Notebook: a 63-residue minibinder against a bacterial GP-PDE domain protein

The target was a GP-PDE domain-containing protein from Bacteria, possibly one domain of a longer chain. GP-PDE stands for glycerophosphodiester phosphodiesterase, a family of enzymes that cleave glycerophosphodiesters. Every pose and every verdict on binding below came out of structure prediction; nothing was measured at the bench.

Target sequence: MDFPENSLKAFQGAYDLGFRYMETDVHATKDGQLVAFHDDKLDRVTNSKGKVGEINFSDLSHALIGGTEPIPLLIELLEEFPDAKFNIDPKHDGAVEPLAEIIVRTNSANRVCVGSFLMKE

Starting binder sequence: MKIKFQVEASNGKFSLAVVIDPDNREASIRMIRRLLREILEADPEFTEEEIEAYLDDLLEFAQ

Co-folded model of the target and the binder:
């Protein structure tokens, strides 16, 4: 894979090829920021350790996917690709209300699909 | 199961697509209710009573 999955560069790469249908899991950080990330822990795919839900985003910003790419905020993806449709999987209970707030703030309801189990990797 | 919710809002119609996990249906429905309530509460044209009635109708569908 040319770029780590769930990195902004990976989404940009698909977008540049003409894809307008994007898929991502999201986790809420300890302080309620939604990030695009598959695992509940940083350990497997980043240079850092710990559970995403137990770390504030300012600390999470040091974690690099594949050692090179930062973990993007969901709102960054929605705003960078405003004509893309997103399938979003909130991975734990604490992500639901932050997701709703982002959808309202970005006016993205018509281009978002929310769910967790039909989007298995 | 993919379900699309269509709602009349002050700026026109919006829709939100949601996927229900058939192996965890009650949890999916609770998540959907929380998500939709938060979105609908942000629209000043929806009263609390209208929101509750709409969400209750959605729960009947899920039974």

In its modelled pose, the starting binder met the target with a strand and a helix. Along the strand, the binder's Ser15, Ala17 and Val19 ran beside the target's Asn110 to Val114, held largely by hydrogen bonds between the two backbones, while Phe14 and Leu16 packed on the target's Ala109 and Leu16 also reached Val112. The binder's first helix lay against a target helix. There Leu35, Ile39 and Ala42 covered an oily stretch including Val96, Leu99, Ala100, Ile103 and Val104, and Met31 touched Val96 and Val114. At the more polar end of that target helix, the binder's Arg34 paired with the acids Asp93 and Glu97. Asp21, in a binder loop, rested on the target's Phe117.

In each trial, mutations were made in the best design so far, called the template, and the result was compared with it.

1. Trial 1 put lysine in place of Leu35 and glutamine in place of Glu38, both on the binder's first helix. Leu35 had packed on the target's Val96, Leu99, Ala100 and Val114, and Glu38 on Ala100. Predicted binding strength for the double variant was far lower than for the template, which stayed as it was. The model settled on no reliable placement, so new contacts could not be read. A charged lysine was probably a poor match for the oily patch under Leu35, though the pair of mutations was not separated.

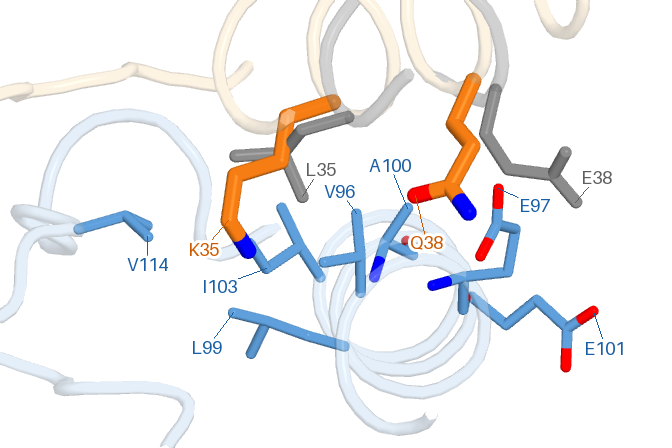
Lysine in place of Leu35 and glutamine in place of Glu38, with the old side chains gray, the new ones orange and target residues such as Val96, Leu99, Ala100 and Val114 blue, the variant laid onto the earlier design's pose. Only one of the repeated predictions is pictured each time, with dashes for its possible hydrogen bonds; some don't hold up in repeat predictions, and the text doesn't count them.

2. Trial 2 put glutamic acid in place of Phe14 and glutamine in place of Arg34. Phe14 had packed on the target's Ala109. Arg34 had formed salt bridges with Asp93 and Glu97, bonded to the backbone of Asp93 and lain on Val96. Tested in the model, this variant came out far behind the template, which was kept. Its pose was too uncertain to show what replaced those contacts. Glutamine carries no charge to pair with the target's acids, which may have contributed; the share owed to position 14 is unknown.

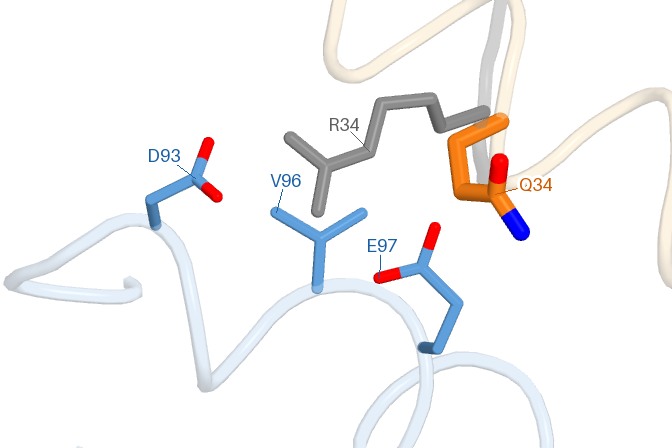
Glutamine in place of Arg34, near the target's Asp93, Val96 and Glu97, with the variant laid onto the earlier design's pose.

3. Trial 3 put asparagine in place of Ser15 and alanine in place of Asp21. Ser15 had held the target's Asn110 through backbone hydrogen bonds, and Asp21 had rested on Phe117. Modeling suggested that the binder lost affinity for the target with these mutations, and the template was retained. No dependable pose emerged. The earlier contacts did not explain the result well, since asparagine also has a backbone that could bond to Asn110.

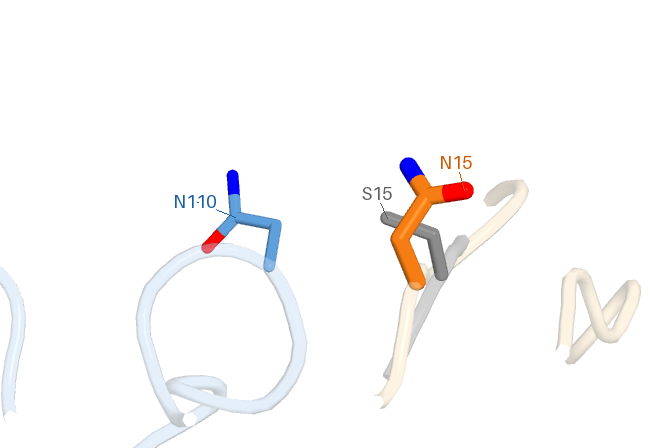
Asparagine in place of Ser15, beside the target's Asn110.

4. Trial 4 put alanine in place of Val18 and leucine in place of Ile39. Val18, on the strand, had only grazed the target's Cys113 and Val114, whereas Ile39, on the helix, had packed on Ala100, Ile103 and Val104. The predicted consequence was weakened binding, and the template stood. The variant's pose was not trustworthy enough to list contacts. Both replacements were still nonpolar, so the cause remained open; a change of side-chain shape or size is only a possibility.

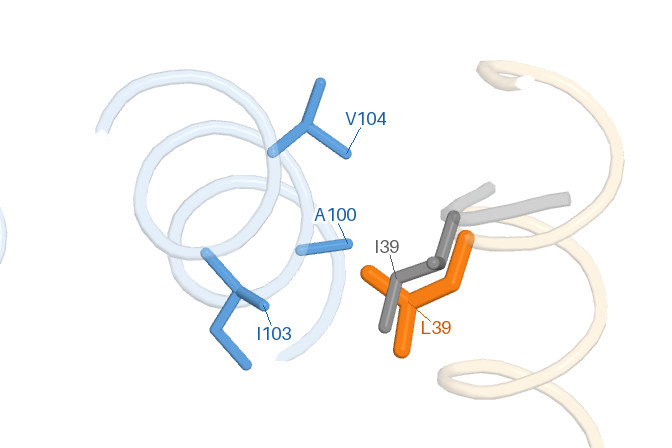
Leucine in place of Ile39, near the target's Ala100, Ile103 and Val104.

5. Trial 5 put proline in place of Lys2 and arginine in place of Val18. Lys2 had come only marginally near the target's Cys113, and Val18 had skimmed Cys113 and Val114. Predicted affinity following the two mutations turned out far lower, so neither was carried forward. Again the model gave no firm placement. A large, charged arginine was probably unwelcome where a small oily valine had been, but the proline may have done harm as well.

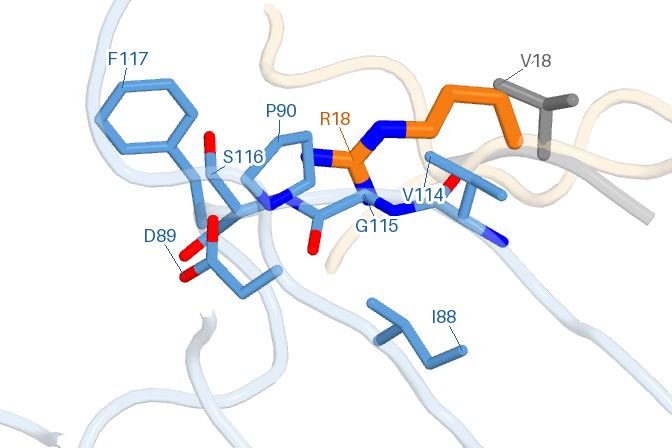
Arginine in place of Val18, with target residues including Val114, Gly115, Ser116 and Phe117, the variant laid onto the earlier design's pose.

6. Trial 6 put arginine in place of Ala27, near the start of the binder's first helix. Ala27 had made no lasting contact with the target. The resulting binder was predicted to be a tighter binder of the target than the template, and Arg27 was carried forward. The new side chain formed a salt bridge with the target's Asp93, bonded to the backbone of Phe117 and packed on that same residue. Nearby, the binder's Met31 now touched Asp93 and Phe117, and Asp21 touched Leu118, while Arg34 gave up its salt bridge with Asp93 and Ser15 lost a backbone bond to Asn110. The likely gain was a positive charge placed beside an acid from a position that had been idle.

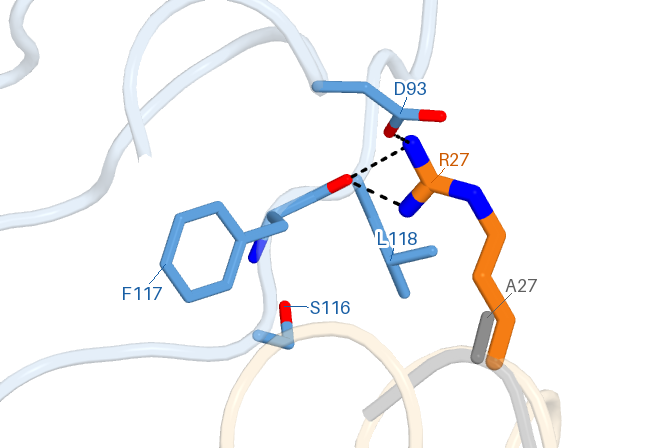
Arginine in place of Ala27, near the target's Asp93, Ser116, Phe117 and Leu118.

7. Trial 7 put leucine in place of Arg34. In the new template, Arg34 packed on the target's Val96 and kept its salt bridge with Glu97. Binding strength for the leucine variant was predicted to be lower than for the template, which was retained. Leu34 still lay against Val96 and Glu97, but it could not form the salt bridge. With this mutation tested alone, loss of the positive charge was the likeliest reason.

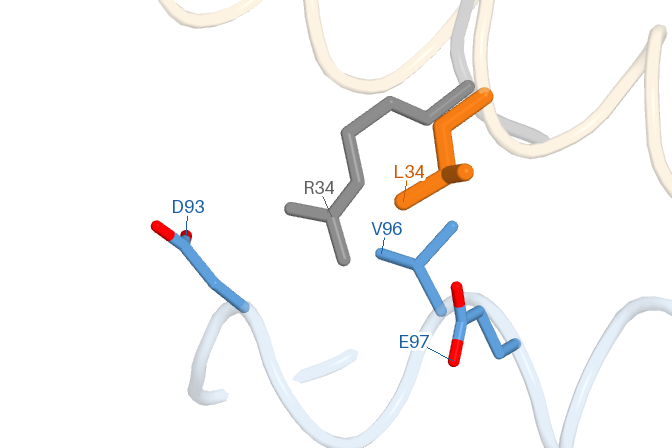
Leucine in place of Arg34, near the target's Asp93, Val96 and Glu97.

8. Trial 8 put arginine in place of Ala17 and glutamine in place of Arg27. Ala17 had packed on the target's Cys113 and bonded, backbone to backbone, with Val112 and Val114. Arg27 had its salt bridge with Asp93 and its hold on Phe117. The model placed this variant behind the template, which did not change. Arg17 kept Cys113 and the link to Val114 but not the one to Val112. Gln27 touched only Leu118, while Arg34 regained a salt bridge with Asp93. Losing the charge at position 27 may have mattered, but the two mutations could not be told apart.

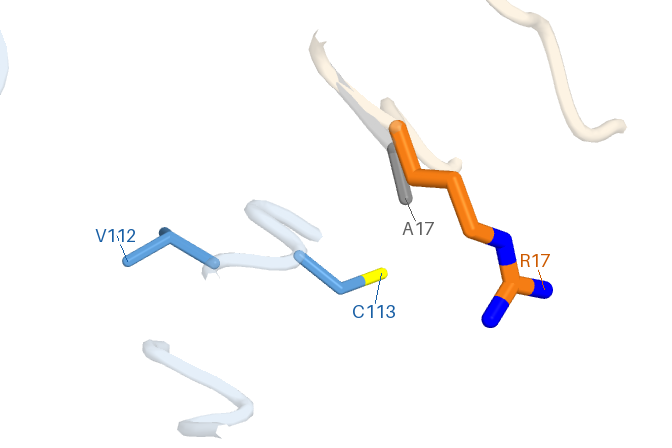
Arginine in place of Ala17, near the target's Val112 and Cys113.

9. Trial 9 put glutamine in place of Arg34 and valine in place of Ile39. Arg34 had packed on the target's Val96 and paired with Glu97; Ile39 had packed on Ala100, Ile103 and Val104. With both mutations in place, the binder was predicted to lose affinity for the target, and the template was kept. Gln34 retained Val96 but not the salt bridge, whereas Val39 held all of the old residue's contacts. Elsewhere, Val19 gained Phe117, while Ala17 lost its bond to Val112, Asp21 its touch on Leu118 and Met31 its touch on Asp93. The missing charge at position 34 was the more probable cause, though not an isolated one.

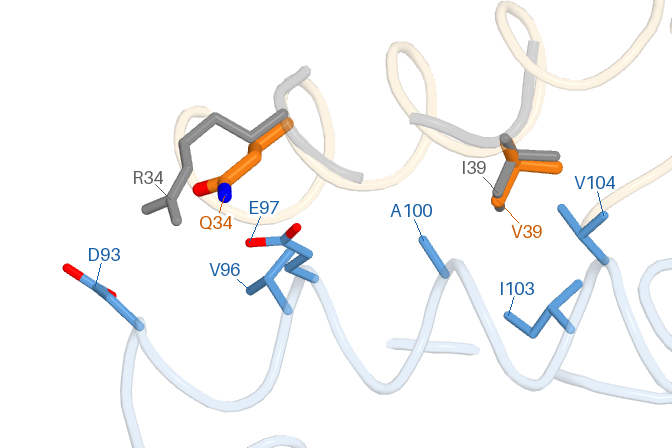
Valine in place of Ile39 and glutamine in place of Arg34, with target residues including Val96, Glu97, Ala100 and Ile103.

10. Trial 10 put isoleucine in place of Leu16 and glutamic acid in place of Arg34. Leu16 had packed on the target's Ala109 and Val112, and Arg34 had kept its place on Val96 and its salt bridge with Glu97. The expected consequence was weakened binding, and the template remained. Ile16 kept only Ala109, and Glu34 sat on Val96 with its negative charge close to that of Glu97. Ala17 also lost its bond to Val112, Ile39 lost Ile103, and Asp21 moved from Leu118 to Phe117. Repulsion between like charges at position 34 probably contributed, though the role of Ile16 was left unresolved.

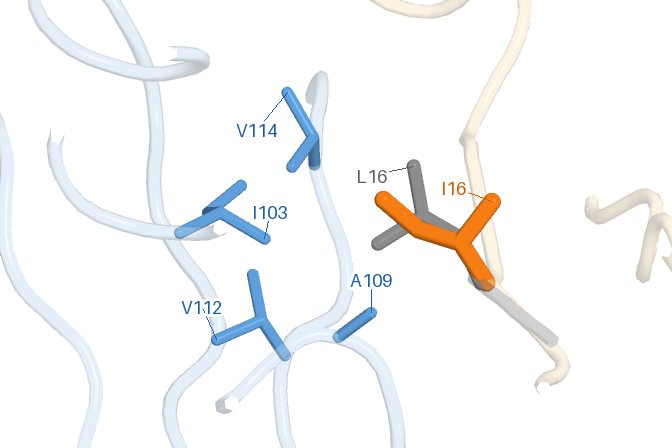
Isoleucine in place of Leu16, near the target's Ile103, Ala109, Val112 and Val114.

11. Trial 11 put histidine in place of Asn24 and methionine in place of Ile32. Asn24, in a loop, had packed on the target's Leu118; Ile32, on the helix, had been only distantly placed near Phe117. Predicted affinity following the pair turned out higher, and both mutations joined the template. His24 stayed on Leu118, and Met32 packed on Val114 and Gly115. Lys2 and Val19 both gained Phe117, and Ser15 packed on Asn110, while Leu16 and Ala17 gave up contacts with Val112 and Asp21 left Leu118. Methionine's longer nonpolar side chain may have helped by reaching the target, but neither mutation was tested alone.

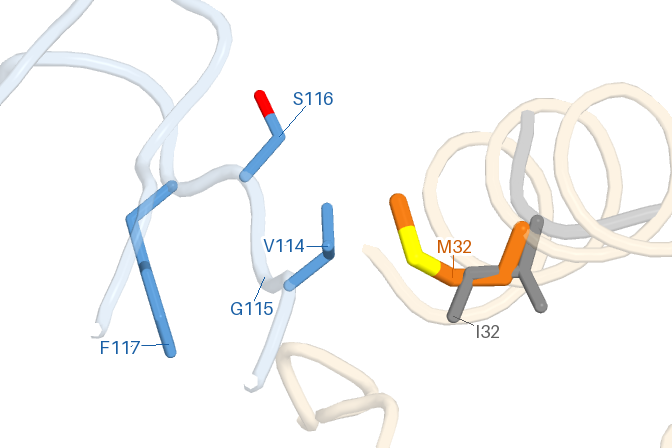
Methionine in place of Ile32, near the target's Val114, Gly115, Ser116 and Phe117.

12. Trial 12 put methionine in place of Arg34. The arginine was now bonded to the backbone of the target's Asp93, packed on Val96 and paired with Glu97. The resulting binder was predicted to be a far looser binder of the target than the template, which was left unchanged. No clear pose was available for Met34. Methionine is long but uncharged, so the loss again pointed to the value of a positive charge beside these acids.

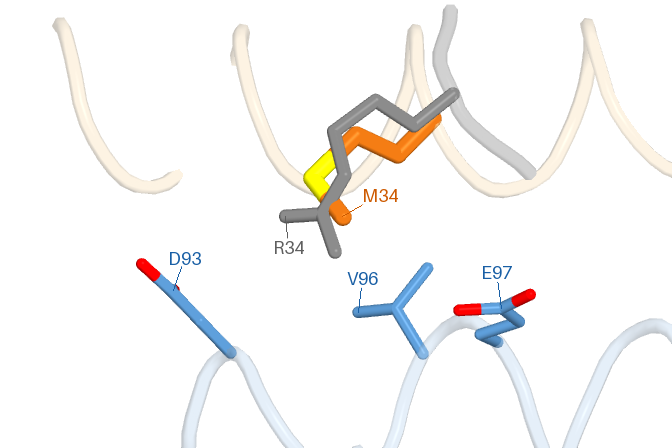
Methionine in place of Arg34, near the target's Asp93, Val96 and Glu97.

13. Trial 13 put leucine in place of Val19 and phenylalanine in place of Leu35. Val19 had bonded through its backbone to the target's Val114 and packed on Phe117; Leu35 had packed on Leu99, Ala100 and Val114. Binding strength for this variant was predicted to be far lower than for the template, which was kept. Leu19 held the backbone bond and moved its side chain to Cys113 and Gly115. Phe35 kept the old contacts and added Ile103 and Phe117. Met31 gained Asp93 and Phe117, but Lys2 lost Phe117 and Ser15 lost its packing on Asn110. The contacts did not account for so large a drop; strain from the bulkier side chains is one possibility.

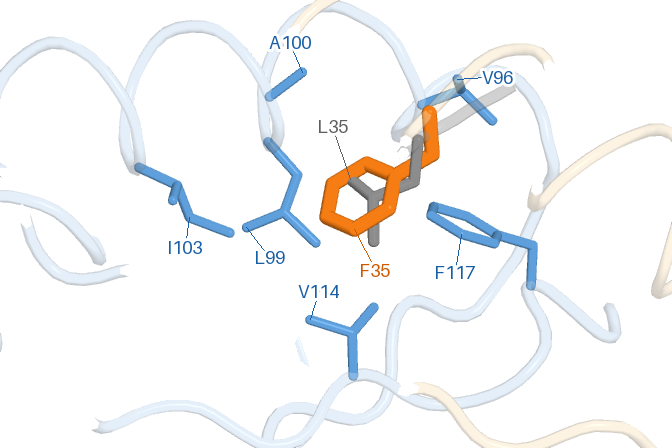
Phenylalanine in place of Leu35, with target residues including Leu99, Ala100, Ile103, Val114 and Phe117.

14. Trial 14 put isoleucine in place of Leu16 and valine in place of Ile39. Leu16 had packed on the target's Ala109, and Ile39 on Ala100, Ile103 and Val104. In the model, this variant came out ahead of the template, and both mutations were carried forward. Ile16 packed on Ile103, Ala109 and Val112, while Val39 kept Ala100 and Ile103 but not Val104. Lys13 gained a backbone bond to Asn110; Ser15 lost its packing there, and Glu38 came close to the like-charged Glu101. The fuller nonpolar contact around Ile16 may explain the predicted gain, though the pair was not split. Each mutation had earlier appeared in a variant that ranked lower but also lacked Arg34.

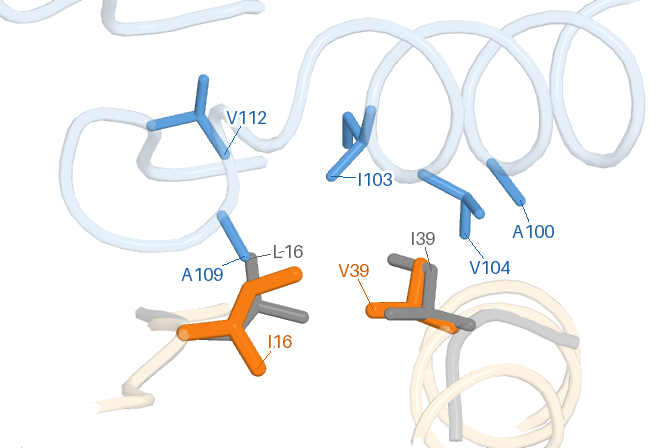
Valine in place of Ile39 and isoleucine in place of Leu16, near the target's Ala100, Ile103, Val104, Ala109 and Val112.

15. Trial 15 put leucine in place of Lys4, on the binder's first strand. Lys4 had come only slightly near the target's Cys113. Modeling suggested that the binder retained its affinity for the target, about level with the template, which was not replaced. Leu4 made the same marginal approach to Cys113, and Glu38 was no longer close to Glu101. With so little contact before or after, a small effect was unsurprising.

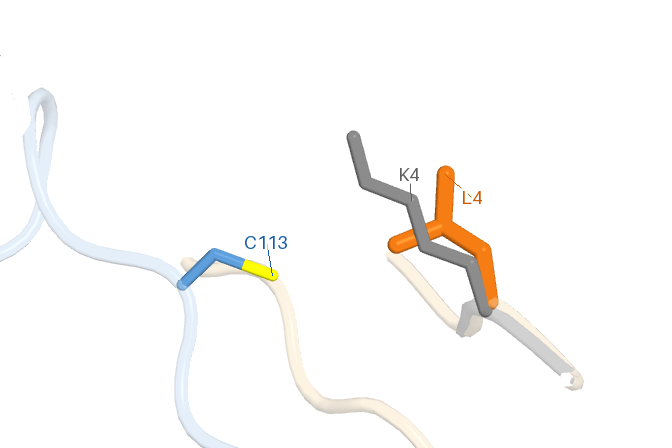
Leucine in place of Lys4, near the target's Cys113.

16. Trial 16 put arginine in place of Ala53, on the binder's second helix. Ala53 had no steady contact with the target. The predicted consequence was binding preserved at about the template's level, and the template was kept. Arg53 found no steady partner either, so its added charge probably had nothing on the target to act upon.

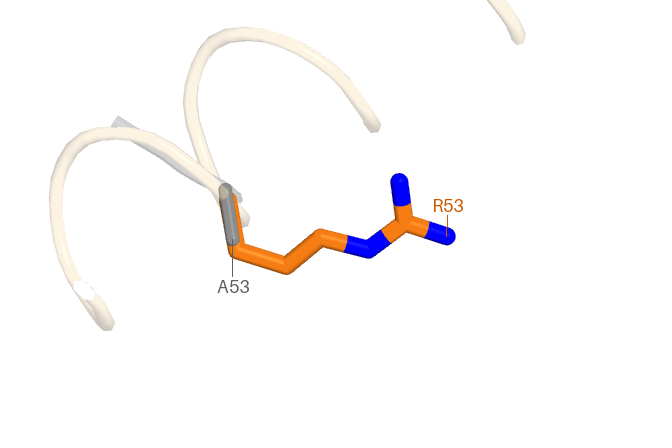
Arginine in place of Ala53, with no target residue close enough to be drawn.

17. Trial 17 put glutamic acid in place of Lys2. Lys2 had packed on the target's Phe117. Predicted affinity following this single mutation turned out far lower, and Lys2 was kept. Glu2 made no steady contact. Lys13 also lost its backbone bond to Asn110, and Ile16 lost Ile103 and Ala109. Glutamic acid is shorter than lysine and oppositely charged, and either difference may have cost the contact with Phe117.

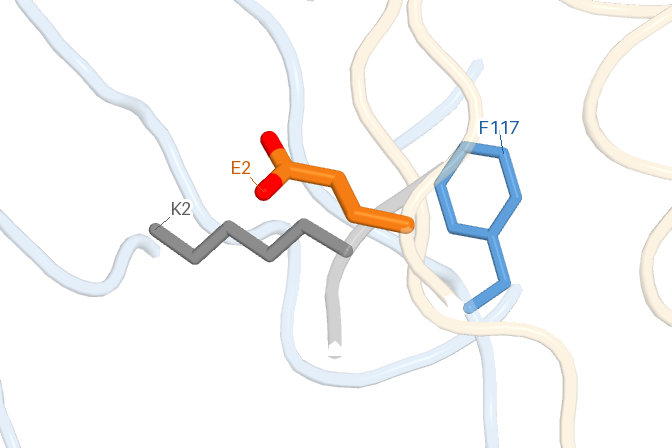
Glutamic acid in place of Lys2, near the target's Phe117.

The best design was therefore the one formed in Trial 14, carrying Ile16, His24, Arg27, Met32 and Val39. It was predicted to bind far more strongly than the starting design.

Final binder sequence: MKIKFQVEASNGKFSIAVVIDPDHRERSIRMMRRLLREVLEADPEFTEEEIEAYLDDLLEFAQ

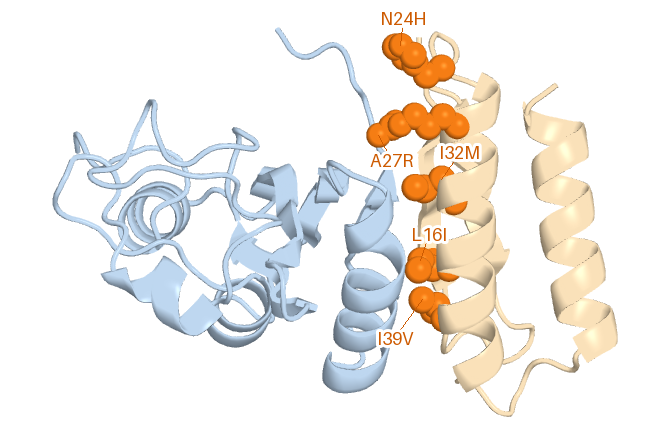
The whole final complex, with the target pale blue, the binder pale orange and the side chains that differ from the start shown as orange spheres.

What the predictions favored was a binder that answers each part of this surface in kind. Position 34 gave the most consistent lesson: it wants arginine, which in the final model paired with the target's Asp93 and Glu97. Leucine and methionine, each tested alone there, weakened predicted binding, as did the pairs containing glutamine or glutamic acid. Arginine also suited position 27, although its partners shifted; in the final model it bonded to Ser116 and packed on Leu118 rather than pairing with Asp93.

The oily part of the target helix calls for fitted nonpolar side chains. Leucine is the safest choice at position 35, since the pairs that brought in lysine or phenylalanine were both predicted to fall far behind. Isoleucine at 16 and valine at 39 did well together in the model with Arg34 in place, and methionine at 32 looked useful alongside His24, but none of these was credited alone. Along the strand, Ser15, Ala17 and Val19 supply backbone bonds and are best left as they are, with the caution that their replacements were tested only in pairs. Lysine at position 2 should stay, because glutamic acid there was predicted to be costly by itself.

The main things to avoid are removing the positive charge facing Asp93 and Glu97, placing a charge in the oily patch, and assuming that more contacts will mean a better predicted affinity. Changes at positions 4 and 53, which barely met the target or missed it, offered little either way.